The target is a carrier domain-containing protein from Pseudonocardiaceae.

Target sequence: MPRTDEIKEWVVRNFAPDVTAAELPDDYDLLASGLITSLSLVRLVTGLAAEFDVDIDAADLRPDYFRSVSTIAEFLGATPQPQA

Starting nanobody, numbered sequentially along the chain: DVQLVESGGGLVHPGGSLRLSCAASGRTFSQHNMGWFRQAPGKDREFVAAIDWSGDETYYADSVQGRFTISRDNDKNSVYLQMNSLKPEDTAVYYCAAIDFYYYYGEEYFQIYWGRGTQVTVSS

Predicted starting complex, target first:
């Protein structure tokens, strides 16, 4: 199960490079803030699947799953790994 | 549901150009954000470019910025990727993607639709 620290570092690196992981609260709303938009959501989801090795095709996808680092961690922990 | 069909791939020498097309059918194309992704053998699928439903906003991966241009023609239900100054590292299967938002019993969901892909090979 990926740790919130790992997810936070990945999100900052890929979507907010001017911010350190320490500056991003785990419950910061990535959607309402505009850091993640409907345009970038596909990039976020496919990037998470690749980075953290989860099968997004096995899950119902809801925008709320990607609202914060905390909810992303819950989603990744609840989503099956793809078959190698 | 949405069906996506890519075309325009092929073999090209380094420095060359190709134009990829993605034709959408099924639900209303003009309400979807669209993108291009690619996957080289043995690698994860990676983001290339995205365009919003109106065509007003575009976004590119750093590796293709300035060389590739995404565009759309909502009258033809199509999205395009103009690829210039092609390099061997651009060799991949290119996939068109669409994101669809919908409600089910009052809850918002989304689905990502993928095309079957078109091969681009850049070889010296």

Every structure and outcome here is a computed prediction, and nothing rests on measured binding.

## Trial 1: Y109K, F110L

Against the target, Y109K with F110L in the binder's CDR3 makes for a much worse predicted binder. In the starting design, Y109 rests on target D60 and R62. Binder F110 lies against target L41, V45, L61, R62, P63 and F66, and its backbone hydrogen-bonds to that of L61. Leucine may fill this largely hydrophobic site poorly, but the variant has no reliable pose to confirm it.

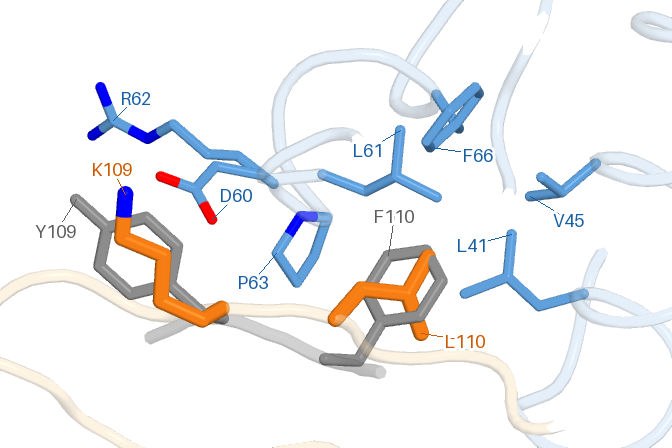
F110L and Y109K near target L41, D60, L61 and R62, with old side chains gray, new ones orange and target residues blue. Dashes in these pictures mark polar contacts in a single prediction; the description keeps to bonds found in a majority of the models.

## Trial 2: D52S, Y109R, F110M

The model suggests that D52S, Y109R and F110M leave affinity about where it was. Binder S52 packs against target L39, and R109 forms a salt bridge with target D60, though close to the like charge of R62. Binder M110 keeps the backbone hydrogen bond but covers less of the site. Gains and losses may cancel, and the starting design remains the current lead.

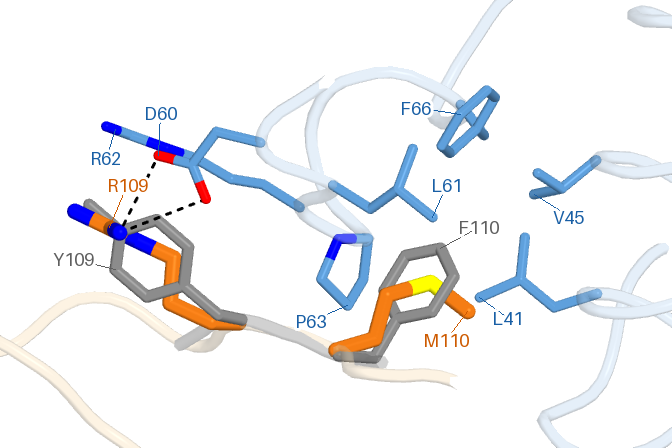
F110M and Y109R beside target L41, D60, L61 and R62.

## Trial 3: I51V, D52E, Y59K, Y109L

Together, I51V, D52E, Y59K and Y109L appear to impair predicted binding. Binder positions 51 and 52 still only graze target L39. The new K59 sits near target R43, where repulsion is plausible, and binder L109 keeps target R62 but loses D60.

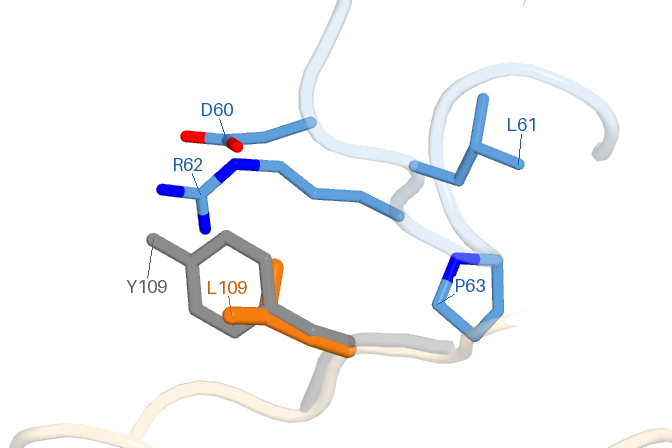
Y109L beside target D60 and R62.

## Trial 4: F101H, I112P

F101H with I112P makes for a far weaker binder in the prediction, with no dependable pose. Binder F101 normally covers target S38, L41 and P63, while I112 meets target V42 and V45. Histidine is more polar and proline constrains the backbone, so either could disturb this nonpolar packing.

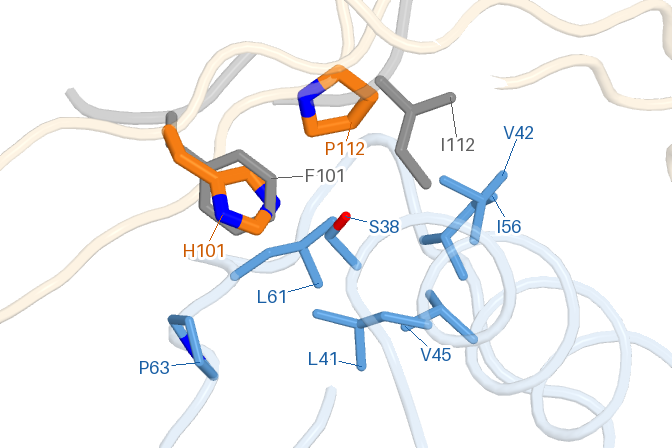
F101H and I112P near target L41, V42, V45 and P63.

## Trial 5: E57P, Y59N, I99A, F101D

The model suggests that E57P, Y59N, I99A and F101D leave affinity much lower. Binder positions 57 and 59 had only marginal contacts, so the likelier cause lies in CDR3. There A99 scarcely reaches target V42 and gives up L41, while the charged D101 makes no lasting contact.

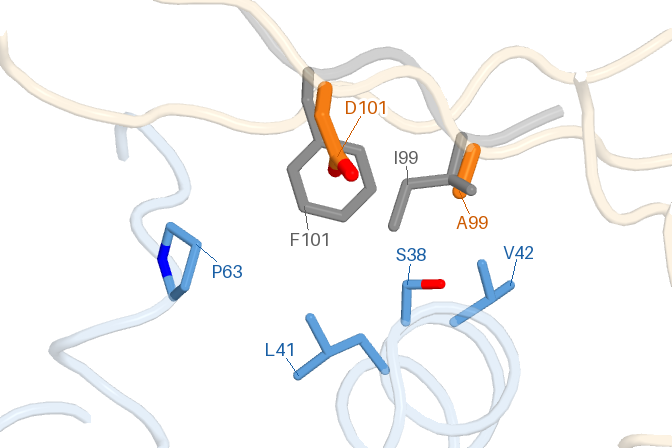
F101D and I99A near target L41, V42 and P63.

## Trial 6: I99L, E107Y, F110I

I99L, E107Y and F110I appear to weaken modelled binding. Binder L99 loses target L41, Y107 gives up the salt bridge to target R62, and I110 no longer reaches target V45. The side chains can all pack, but their shapes may fit less well.

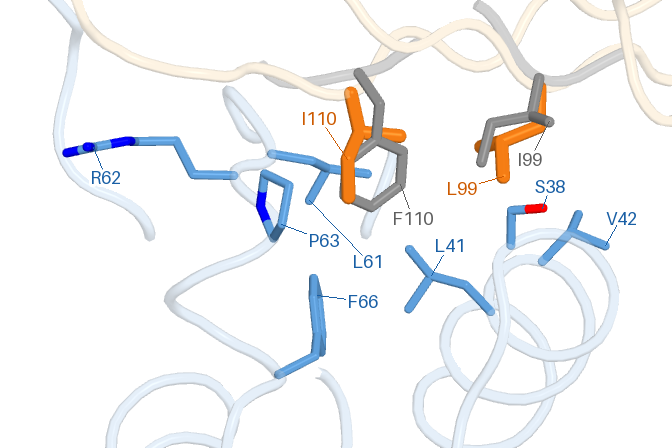
F110I and I99L beside target L41, V42, L61 and P63.

## Trial 7: Y59F, F101G, Y109V, I112W

Against the target, Y59F, F101G, Y109V and I112W make for a much poorer predicted binder, which cannot be placed with confidence. Glycine removes the binder ring that covered target L41 and P63, and tryptophan may be too bulky beside target V42 and V45.

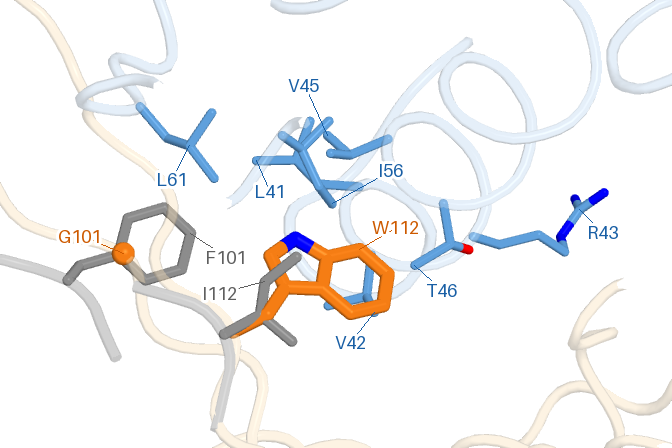
I112W and F101G, laid onto the earlier design's pose, near target L41, V42 and V45.

## Trial 8: E107I, F110M

The model suggests that E107I with F110M leaves affinity higher than before, and this variant becomes the current lead. Binder I107 packs on target R62 without the former salt bridge, which is evidently dispensable. The flexible M110 fits against target L41, V45, L61 and P63 and retains the backbone hydrogen bond. In CDR2, binder Y59 now rests on target L39, S40 and R43, hydrogen-bonding to the last. Some packing by binder I99 and I112 is lost, so the contacts only partly explain the gain.

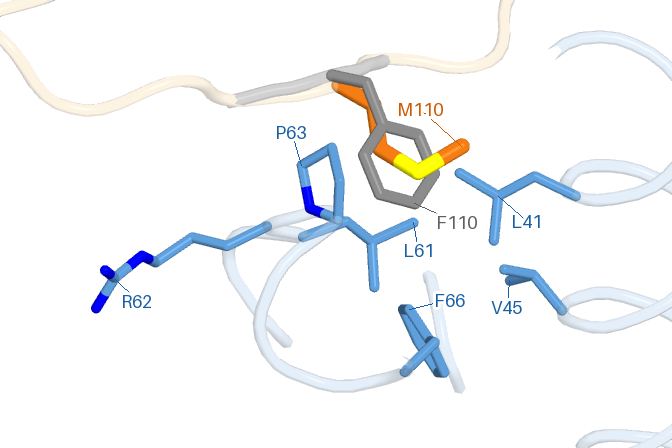
F110M among target L41, V45, L61 and P63.

## Trial 9: T58I, E108M

T58I with E108M appears to impair predicted binding severely, leaving no trustworthy pose. Binder T58 only brushed target L39, and E108 packed on target P63. These modest contacts do not explain so large a loss.

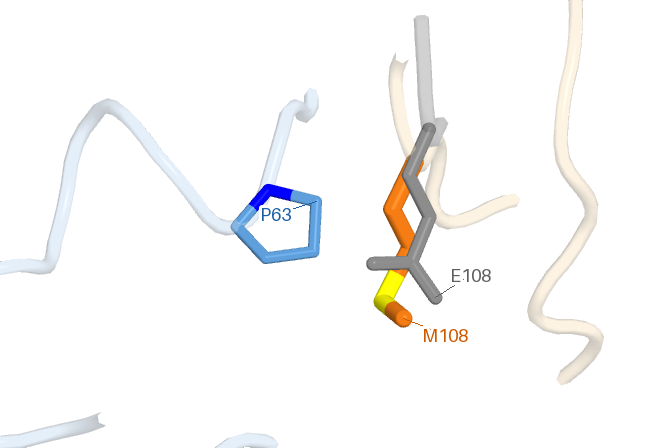
E108M beside target P63.

## Trial 10: E57R, Y59I, M110Q

E57R, Y59I and M110Q make for a far worse computed binder, whose placement is uncertain. Isoleucine cannot reproduce binder Y59's hydrogen bond to target R43. Glutamine is about methionine's size, but its polar amide probably suits target L41, V45 and L61 badly.

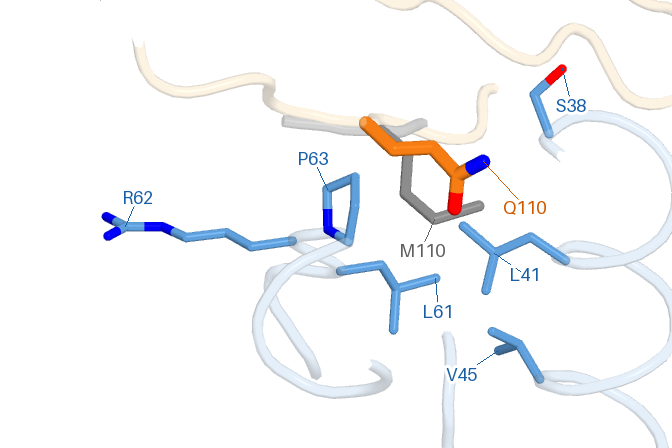
M110Q near target L41, V45, L61 and P63.

## Trial 11: N33I, Y109K, I112F

The model suggests that N33I, Y109K and I112F raise affinity, and all three pass into the current lead. Where binder I112 had come to skim the surface, F112 packs on target V42, V45, T46, I56 and L61, plausibly filling spare room. Binder K109 forms a salt bridge with target D60 despite nearby R62, and framework W114 gains a hydrogen bond to target D57. In CDR1, I33 trades a hydrogen bond to target S38 for packing. Lysine's success here casts suspicion on F110L in trial 1, although the background differs.

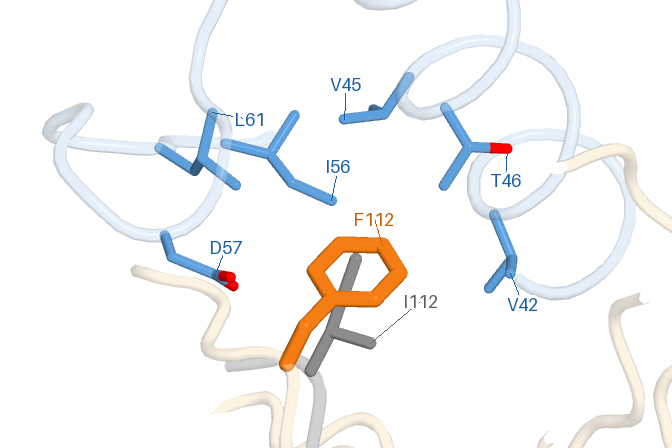
I112F against target V42, V45, T46, I56 and L61.

## Trial 12: I33E, Y59F, K109G, F112Y

I33E, Y59F, K109G and F112Y appear to damage predicted binding badly, and no convincing pose emerges. The binder gives up the groups that bonded to target R43 and D60. It also brings a charge toward target L39 and a hydroxyl toward the nonpolar patch at V45, any of which could contribute.

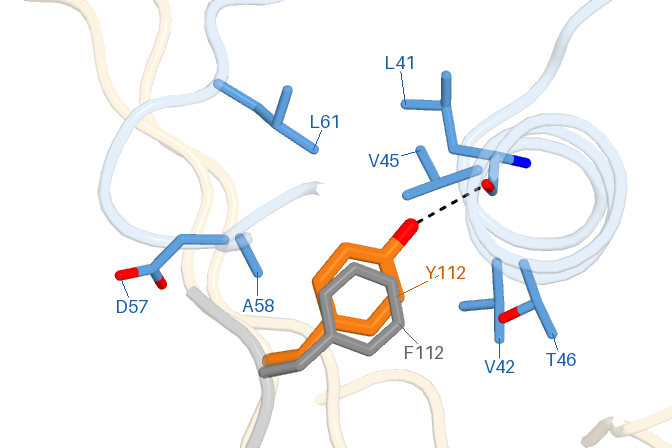
F112Y near target V42, V45, T46 and L61.

## Trial 13: A50W, D52H, Y59W, F101Y

Against the target, A50W, D52H, Y59W and F101Y make for a much weaker predicted binder. Binder W50 gains packing on target L39, V42 and T46, while H52 and Y101 both hydrogen-bond to target S38. However, W59 loses the hydrogen bond to target R43, and framework F37 and F47 leave target V42. The added bulk may displace better contacts than it creates.

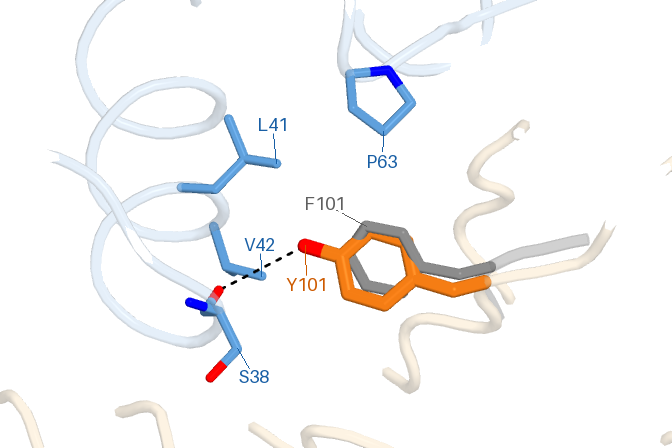
F101Y beside target S38, L41 and P63.

## Trial 14: F101I, E108W, K109Y

The model suggests that F101I, E108W and K109Y leave affinity far below that of the current lead. Binder I101 picks up target S38 but loses P63, and W108 merely keeps the existing contact with P63. Restoring tyrosine at 109 removes the salt bridge to target D60, probably part of the cost.

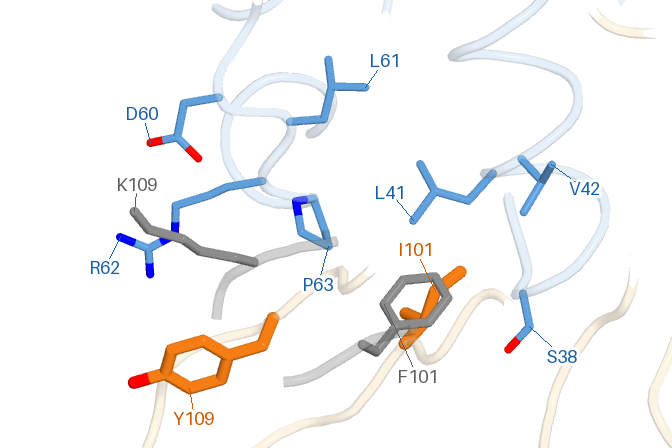
K109Y and F101I near target L41, D60, R62 and P63.

## Trial 15: Q31N, H32Y, I33R, W53P

Q31N, H32Y, I33R and W53P appear to improve predicted binding, and the current lead takes all four. Binder R33 both packs on target S38 and L39 and hydrogen-bonds to S38, as its long stem and polar tip allow. Binder A50 also settles against target L39. The other mutated positions make no sustained contact but might shape the loops, so arginine cannot take sole credit.

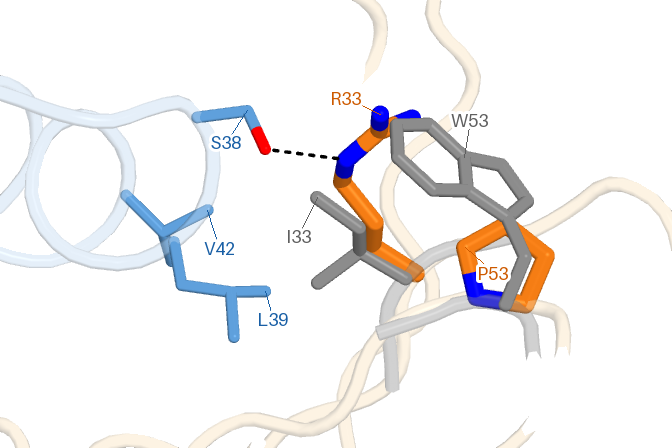
I33R and W53P near target S38, L39 and V42.

## Trial 16: K109D, M110Y

K109D with M110Y makes for a far poorer binder in the model, with no credible pose. Aspartate replaces the binder's attraction to target D60 with likely repulsion. Tyrosine brings a rigid ring and a hydroxyl to the site lined by target L41 and V45.

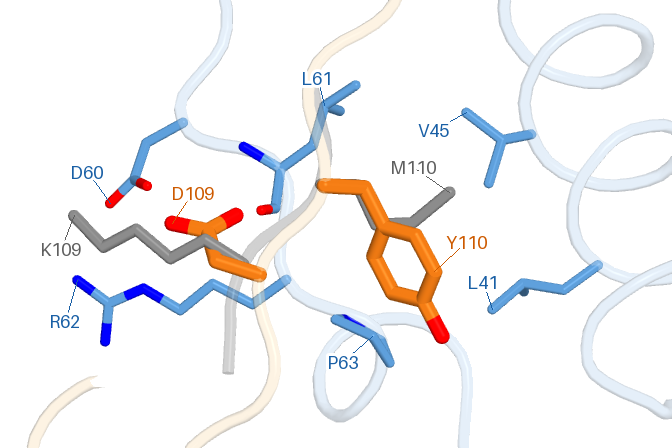
M110Y and K109D, laid onto the earlier design's pose, near target L41, V45, D60 and R62.

## Trial 17: R33D, I51F, Y59S, I99F

The model suggests that R33D, I51F, Y59S and I99F lower affinity sharply. Binder D33 loses target S38, while the larger F51 and F99 reach nothing new. Binder S59 still hydrogen-bonds to target R43 but lacks the packing on L39, S40 and R43, hinting that tyrosine's ring matters too.

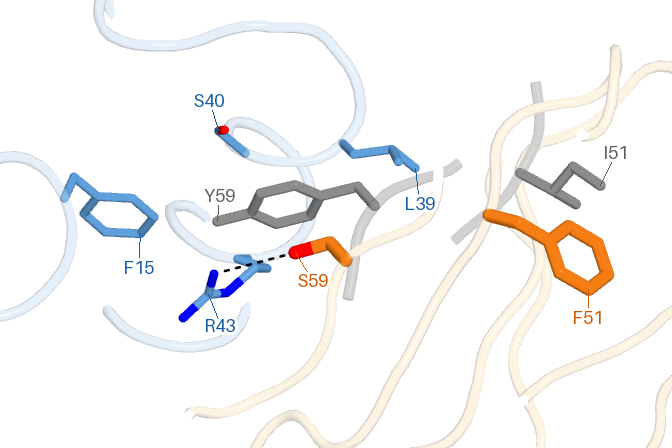
Y59S and I51F near target F15, L39, S40 and R43.

## Trial 18: A50S, D52Y, Y59G

A50S, D52Y and Y59G appear to impair modelled binding. Binder S50 and Y52 both pack on target L39, but G59 abandons target S40 and R43, and framework F37 and F47 lose target V42. The new ring seemingly cannot make up for the one removed.

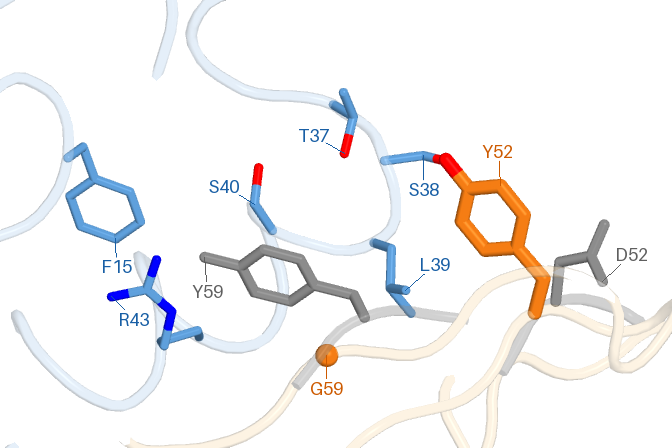
Y59G and D52Y near target L39, S40 and R43.

## The resulting design

The best design comes from trial 15 and carries Q31N, H32Y, N33R, W53P, E107I, Y109K, F110M and I112F. It is predicted to bind far better than the starting nanobody, with a confidently modelled interface.

Final sequence: DVQLVESGGGLVHPGGSLRLSCAASGRTFSNYRMGWFRQAPGKDREFVAAIDPSGDETYYADSVQGRFTISRDNDKNSVYLQMNSLKPEDTAVYYCAAIDFYYYYGIEKMQFYWGRGTQVTVSS

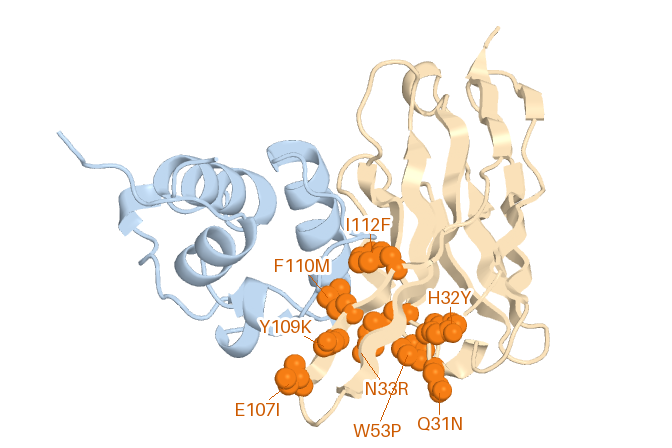
The final complex, with the target pale blue, the binder pale orange and side chains that differ from the start as orange spheres.

## What this target wants

Because mutations always came in groups, preferences at single positions are inferences. The predictions favor a hydrophobic CDR3 over target L41, V42, V45, I56, L61 and P63. That means isoleucine at binder position 99, phenylalanine at 101 and 112, and methionine or phenylalanine at 110, whose backbone pairs with target L61. Framework F37, F47 and W114 extend this packing.

Around that core, the predictions favor lysine at binder position 109 facing target D60, isoleucine at 107 against target R62, and the original E108 beside target P63. Binder position 33 does well with packing on target S38 and L39, best seen with arginine, and Y59 offers target R43 both a ring and a hydroxyl.

They disfavor acidic residues at binder positions 33 and 109, polar side chains in the hydrophobic core, and tryptophan at 50 or 112. Every variant that replaces binder Y59 or F101 is predicted to bind less well, even when it gains contacts elsewhere.